The target is an aspartyl/asparaginyl/proline hydroxylase domain-containing protein from Cyanophyceae.

Target sequence: MPKDQTDQASPNKTKTMRELGPVDISGIRDAILNLPLELWESEDTSKPNKFKELGRTSHIVFKFVKDYDNHSDAKFYDLWEEWKEKLQPVLEEATRPYGYAQGNFSRIMLAKLPAHSKIKPHIDPYDSSNFTHKIHIPIRTHADVEFMVGTKRYHFPEGYAFEVNNKAIHAAFNNSDIDRIHLIIEYFEEV

Starting minibinder sequence: SIIDFYLDNFEVDDFMDAIKQYLKYNGQDEKLDIVNSFDGKYTKESAKKLLKKVDGYDDEDLF

The predicted pose of the binder on its target:
């Protein structure tokens, strides 16, 4: 029997979901909500994963891996210089519970799930997501937005950070009249 | 059950594709072979029967 079972999260991931605590988003929220529609809809050089094509999500990327198989080799995108001073306090606060001496990010991006749309069930498929913490920081949401991770259903409120196991089956739906916007980061310990 | 929830809120083909992705990622080759041996069109009923065969309908082992 070459494999017994591997239905657990990778060594670096929560099994399902971990509450990371409050995060002060007041310094970024209005700026994010005022981002122009063209920026959400434009092509960018970051490769959207194949699941972007299966939902109606759009993304704005600040940092993304150059190689989908290498979580530690990422590049910053054009908006990072303009946004880094506003984002860094949020990133630091959201990741503080990990207590890593030296942490880094494979991905930093905004994701919009439009009103009345879904993200179908999936796992994140690439090796670059095997060794990271995938963290959601809701910027704009609604009580009728749900997030499923494994066997659990959640609502993630604004002003808090949540790690989700992106190697468990996960899905979302937005049954509200507003667009859901999350800041999504993938975070790891440098070795 | 959470399987009924997924089947009620998402397309059955999408859910079964996610199950296959999960089984492949976790190296569950024997279970994946059982799922792949089904040659029909998925309905909610056939998907539930198939998943029960794979793991006795134990939700925690399929996600």
């Amino acid at each position: 029997m070459p494999k017994d079972q591997t239905d657990q999260a990778s060594p670096n991931k929560t099994k399902t979901m971990r509450e990371l605590g409050p995060v002060d988003i007041s310094g970024i929220r209005d700026a994010i909500l005022n981002l122009p529609l063209e920026l959400w809809e434009s092509e960018d050089t970051s490769k959207p994963n194949k699941f972007k094509e299966l939902g109606r999500t759009s993304h704005i990327v600040f940092k993304f891996v150059k190689d989908y198989d290498n979580h530690s080799d990422a590049k910053f995108y054009d908006l990072w210089e303009e946004w880094k001073e506003k984002l860094q306090p949020v990133l630091e606060e959201a990741t503080r519970p990990y207590g890593y001496a030296q942490g880094n990010f494979s991905r930093i991006m905004l994701a919009k799930l439009p009103a009345h749309s879904k993200i179908k069930p999936h796992i994140d498929p690439y090796d670059s997501s095997n060794f990271t913490h995938k963290i959601h920081i809701p910027i704009r949401t609604h009580a009728d937005v749900e997030f499923m991770v494994g066997t659990k259903r959640y609502h993630f409120p604004e002003g808090y950070a949540f790690e989700v196991n992106n190697k468990a089956i996960h899905a979302a739906f937005n049954n509200s009249d507003i667009d859901r916007i999350h800041l999504i980061i993938e975070y790891f310990e440098e070795v | 059950s959470i399987i009924d929830f997924y089947l009620d809120n998402f397309e059955v083909d999408d859910f079964m594709d996610a199950i296959k992705q999960y089984l492949k990622y976790n190296g569950q080759d024997e279970k994946l072979d059982i799922v792949n041996s089904f040659d029909g069109k998925y309905t909610k009923e056939s998907a539930k029967k198939l998943l029960k065969k794979v793991d006795g309908y134990d939700d925690e082992d399929l996600f």

All structures and binding outcomes described here come from computation rather than measurement.

## Round 1

The edits Q21A, Y22R and E45K are together predicted to improve binding. In the binder's second helix, A21 still packs against target I123 but gives up glutamine's hydrogen bond to its backbone. R22 leaves I123, keeps I169, and adds contact with A168 and a hydrogen bond to the K167 backbone. Arginine's long stem and polar tip may suit this target loop. Binder position 45 makes no lasting contact before or after. All three edits carry forward into the reference, the best design so far.

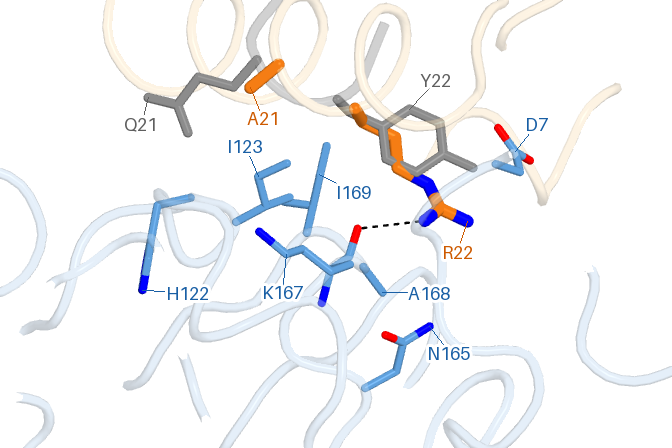
Y22R and Q21A near target I123, K167, A168 and I169, with old side chains gray, new ones orange and target residues blue. Each close-up shows one of several predicted models, with close polar atoms joined by dashes; the text counts only contacts that most of the models share.

## Round 2

With I2R and F63H, predicted affinity decreases sharply. R2 meets target T151 as isoleucine did. At the binder's C-terminus, F63 rests on target G150 and T151 and forms a backbone hydrogen bond with I169, whereas H63 only grazes the surface. The smaller, more polar ring probably anchors the tail poorly.

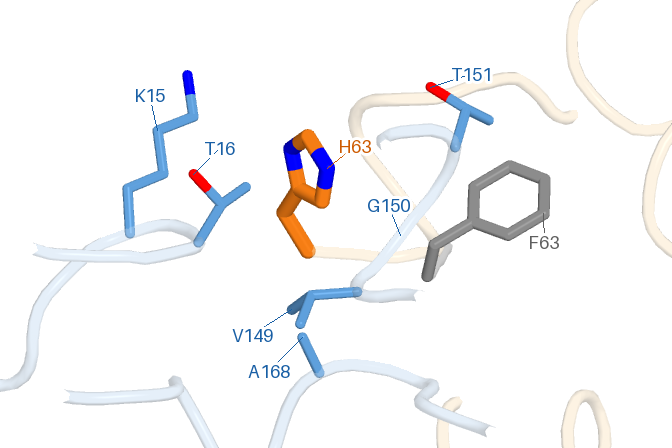
F63H near target G150, T151 and A168, with the old binder superimposed on the new pose.

## Round 3

N9L with A21W is predicted to be strongly deleterious. L9, in the first helix, adds packing on target M148 but loses the backbone hydrogen bond to K118, while binder F5 leaves F173. W21 reaches beyond target I123 to P125. The added nonpolar contact apparently fails to offset the disturbance around the first helix.

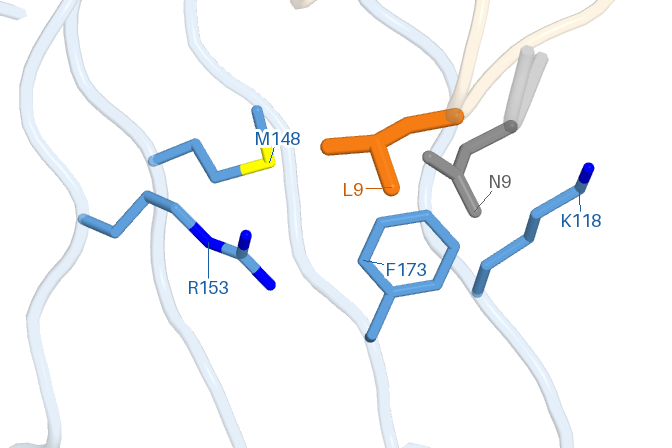
N9L beside target K118, M148, R153 and F173.

## Round 4

Y6F, F10W and D14I are predicted to impair binding severely. Lacking the hydroxyl, F6 loses the hydrogen bond to the target's G150 backbone, and it also leaves M148. I14 cannot form aspartate's salt bridge with target K120. Since W10 keeps all of phenylalanine's partners, the lost polar interactions are the likelier cause, although its bulk may contribute.

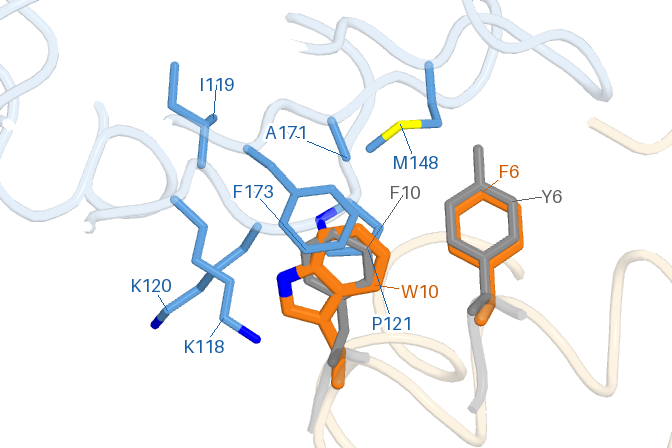
F10W and Y6F among target K118, K120, P121, M148 and F173.

## Round 5

Combining Y6Q, D14H and A21V causes a large decrease in predicted affinity. No reliable bound structure emerges, so the new contacts are unknown. The edits remove the ring that lies on target P121, M148 and I169 and the negative charge facing K120, and either loss could matter.

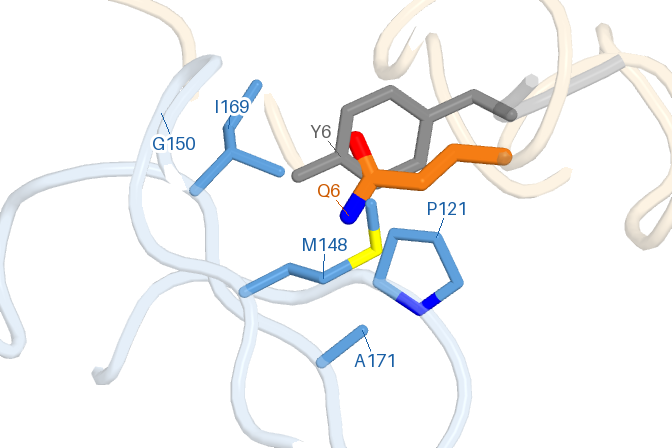
Y6Q with target P121, M148, G150 and I169.

## Round 6

D14K, I19A and L62A are predicted to be highly deleterious. K14 forfeits the salt bridge with target K120 and sits near the like charge of target K52, although binder E11 now pairs with K120. A19 scarcely reaches target I169, and A62 loses leucine's faint contact there. Binder F63 also loses its packing and hydrogen bond, suggesting that a loosened tail compounds the charge reversal.

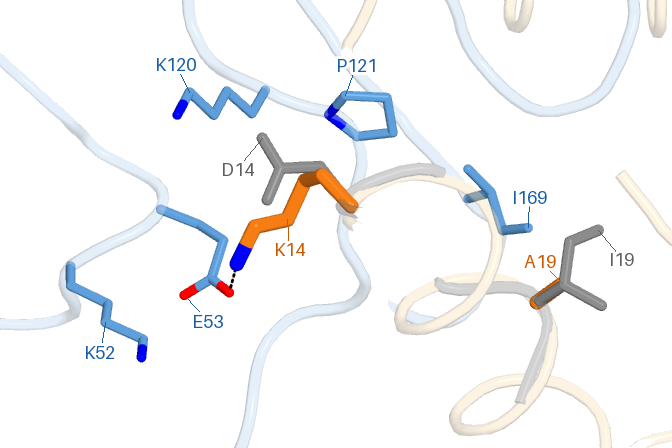
D14K and I19A with target K52, E53, K120, P121 and I169.

## Round 7

After F5Y, Y6H and F10Y, predicted affinity falls steeply. Y5 trades target R153 and F173 for T151. H6 preserves the hydrogen bond to G150 but no longer covers P121, M148 or I169, and Y10 withdraws from K118 and K120. The binder's N9 loses its bond to target K118 as well. These more polar rings seem to fit the largely nonpolar patch less well.

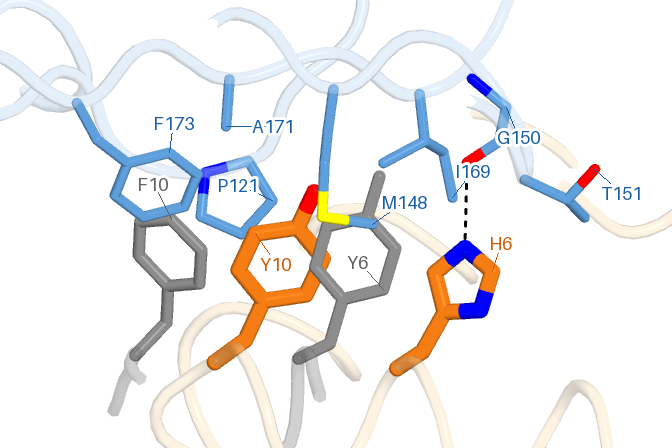
F10Y and Y6H around target P121, M148, G150, A171 and F173.

## Round 8

F10A, A21K and R22Q are predicted to impair binding greatly. F10, in the loop after the first helix, spans target K118, K120, P121, M148, A171 and F173, but alanine reaches only P121. K21 gains a salt bridge with target E53, and Q22 hydrogen-bonds to the K167 and I169 backbones. These gains probably cannot replace the ring, and binder F63 also loses its bond to I169.

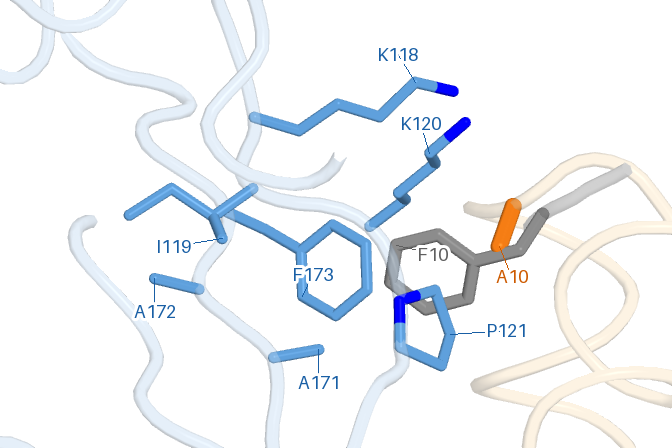
F10A facing target K118, K120, P121, A171 and F173.

## Round 9

The pair I2L and F63W is predicted to be deleterious. L2 stays on target T151, and W63 retains the tail's interactions while adding packing on I169. Binder Y6 loses its own contact with I169, perhaps displaced by the larger ring, but the contacts do not clearly explain the decline.

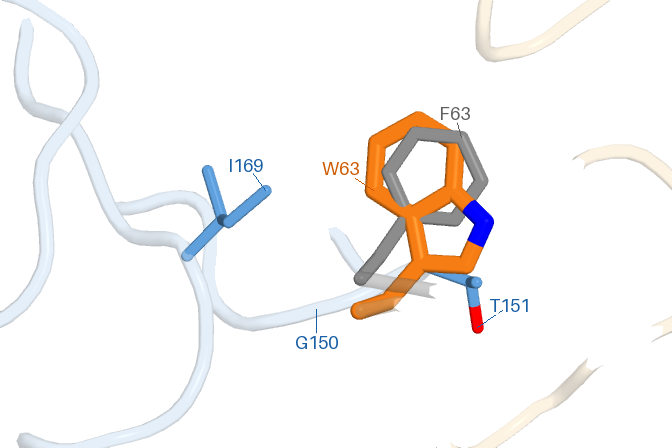
F63W beside target G150, T151 and I169.

## Round 10

Predicted affinity drops markedly with Y6R, D14W and R22L. The complex cannot be modelled with confidence. As in round 5, the tyrosine bonded to target G150 and the aspartate paired with K120 are both gone, now along with arginine's bond to K167. No single edit can be blamed.

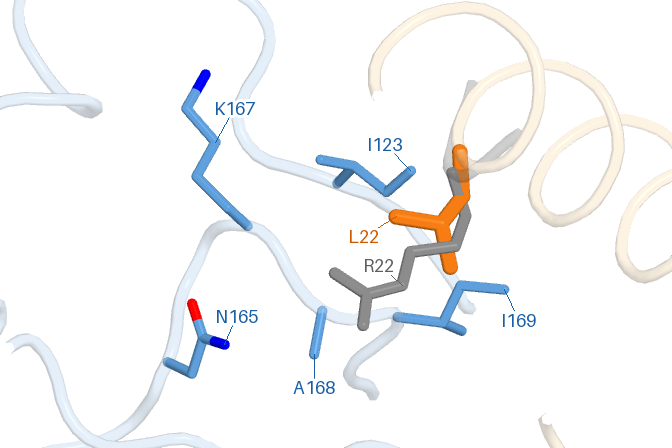
R22L with target I123, K167, A168 and I169.

## Round 11

N9H, F10V and R22L are predicted to impair binding. H9 reproduces asparagine's contacts, but V10 keeps only target P121 and F173. L22 packs on I123 and I169 without bonding to K167. Binder Y6 and F63 also lose their hydrogen bonds, so the cost plausibly reflects both thinner packing and weaker polar anchoring.

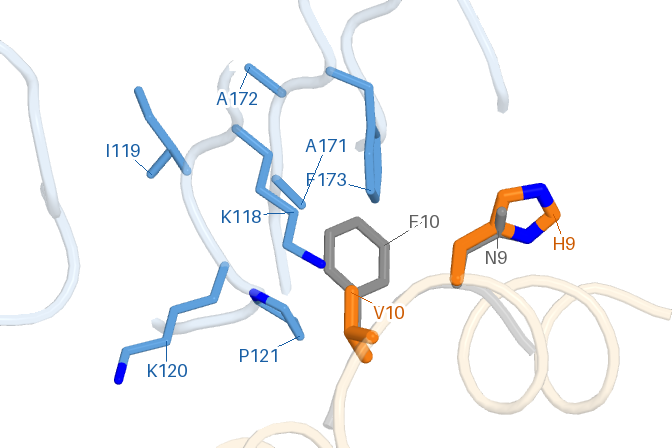
F10V and N9H near target K118, K120, P121 and F173.

## Round 12

With F5N, N9Q and D61E, predicted affinity decreases. N5 makes a backbone hydrogen bond to target R153 but abandons phenylalanine's packing on M148, R153 and F173. Q9 behaves like asparagine, while E61 loses the salt bridge with target K15. A new bridge from binder D8 to R153 appears insufficient to compensate.

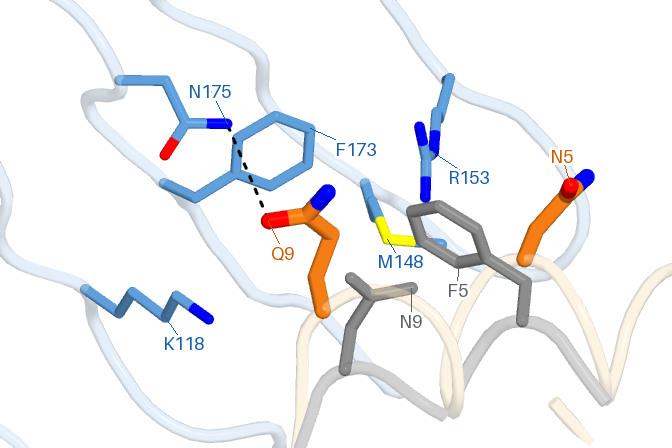
F5N and N9Q near target K118, M148, R153 and F173.

## Round 13

F10L with F63D is predicted to be very deleterious. Like valine, L10 contacts only target P121 and F173. D63 hydrogen-bonds to T151 but loses G150 and the backbone bond to I169, and binder D61 parts from target K15. Both sites seem better served by a broad aromatic face.

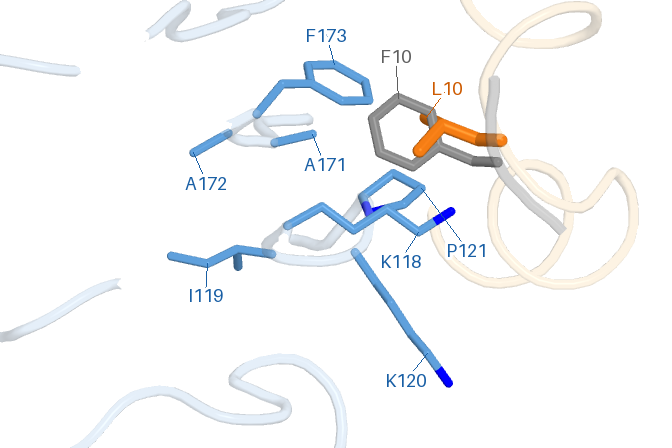
F10L facing target K118, K120, P121, A171 and F173.

## Round 14

E11D and A47T are predicted to be neutral. Neither position, in the first loop and fourth helix respectively, holds a stable target contact before or after, which probably explains the tolerance. The edits are not retained.

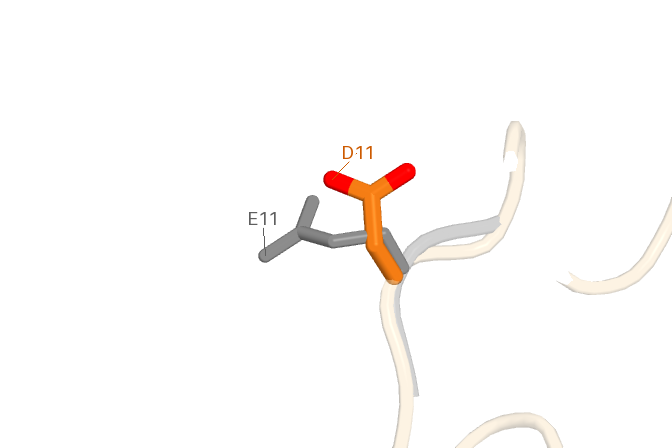
E11D, with no target residue close enough to draw.

## Round 15

I19F and N26T are predicted to be beneficial. Both lie in the second helix, where F19 packs on target I169 as isoleucine did, and T26 reaches target A9, which asparagine did not. Binder R22 gains a salt bridge with target D7 and packing on K167, while binder A18 meets H122. The helix may be better seated, though neither edit can be credited alone. This design becomes the reference.

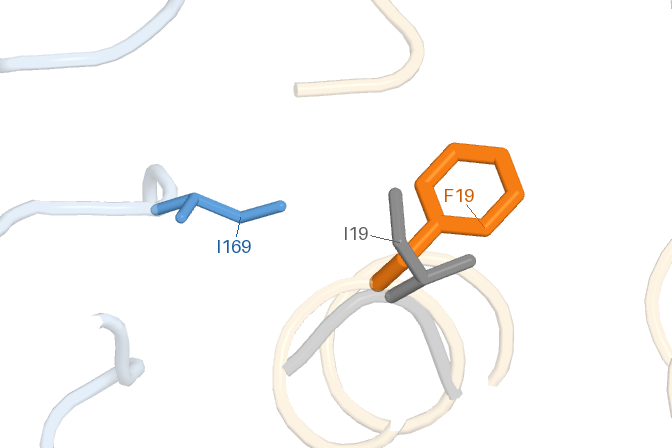
I19F beside target I169.

## Round 16

D14E and F19V are predicted to impair binding. E14 still touches target K120 but forms no salt bridge, suggesting that side-chain length matters as well as charge. V19 remains on I169, yet binder R22 loses its bridge to target D7 and Y25 leaves target A9. The smaller residue may support the helix less well.

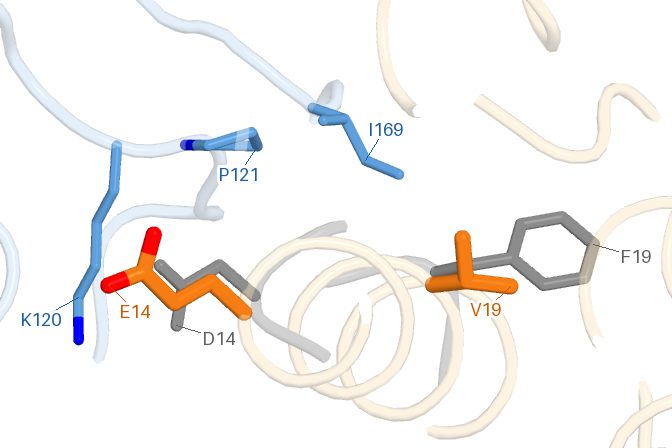
D14E and F19V with target K120, P121 and I169.

## The final design and the target's preferences

The design from round 15 is the best overall. It carries I19F, Q21A, Y22R, N26T and E45K, has a confidently modelled interface, and is predicted to bind better than the start.

Final sequence: SIIDFYLDNFEVDDFMDAFKARLKYTGQDEKLDIVNSFDGKYTKKSAKKLLKKVDGYDDEDLF

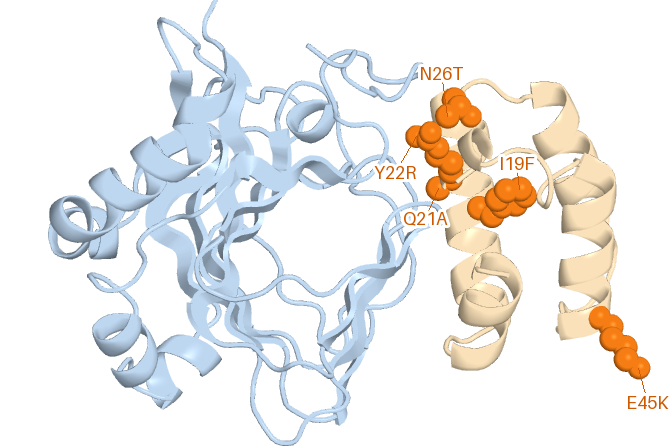
The final complex, with the target pale blue, the binder pale orange and side chains that differ from the start as orange spheres.

Because edits always come in groups, preferences at individual positions remain inferences. The predictions favor an aromatic cluster of binder F5, Y6 and F10 over the target patch around P121, M148 and F173, with tyrosine at position 6 supplying both packing and a hydrogen bond to G150. They also favor N9 bonded through the backbone to target K118, and a short acidic side chain, D14, opposite K120. In the tail, F63 covers target G150, T151 and I169, while D61 pairs with K15.

Along the second helix, where the predicted gains are concentrated, the favored pattern is a large hydrophobic residue at position 19 against target I169, a small one at 21 beside I123, arginine at 22 reaching D7 and K167, and threonine at 26 against A9. The predictions disfavor shrinking the aromatic anchors or making them more polar, enlarging F10 or F63 to tryptophan, replacing D14, and adding peripheral contacts at the expense of central ones.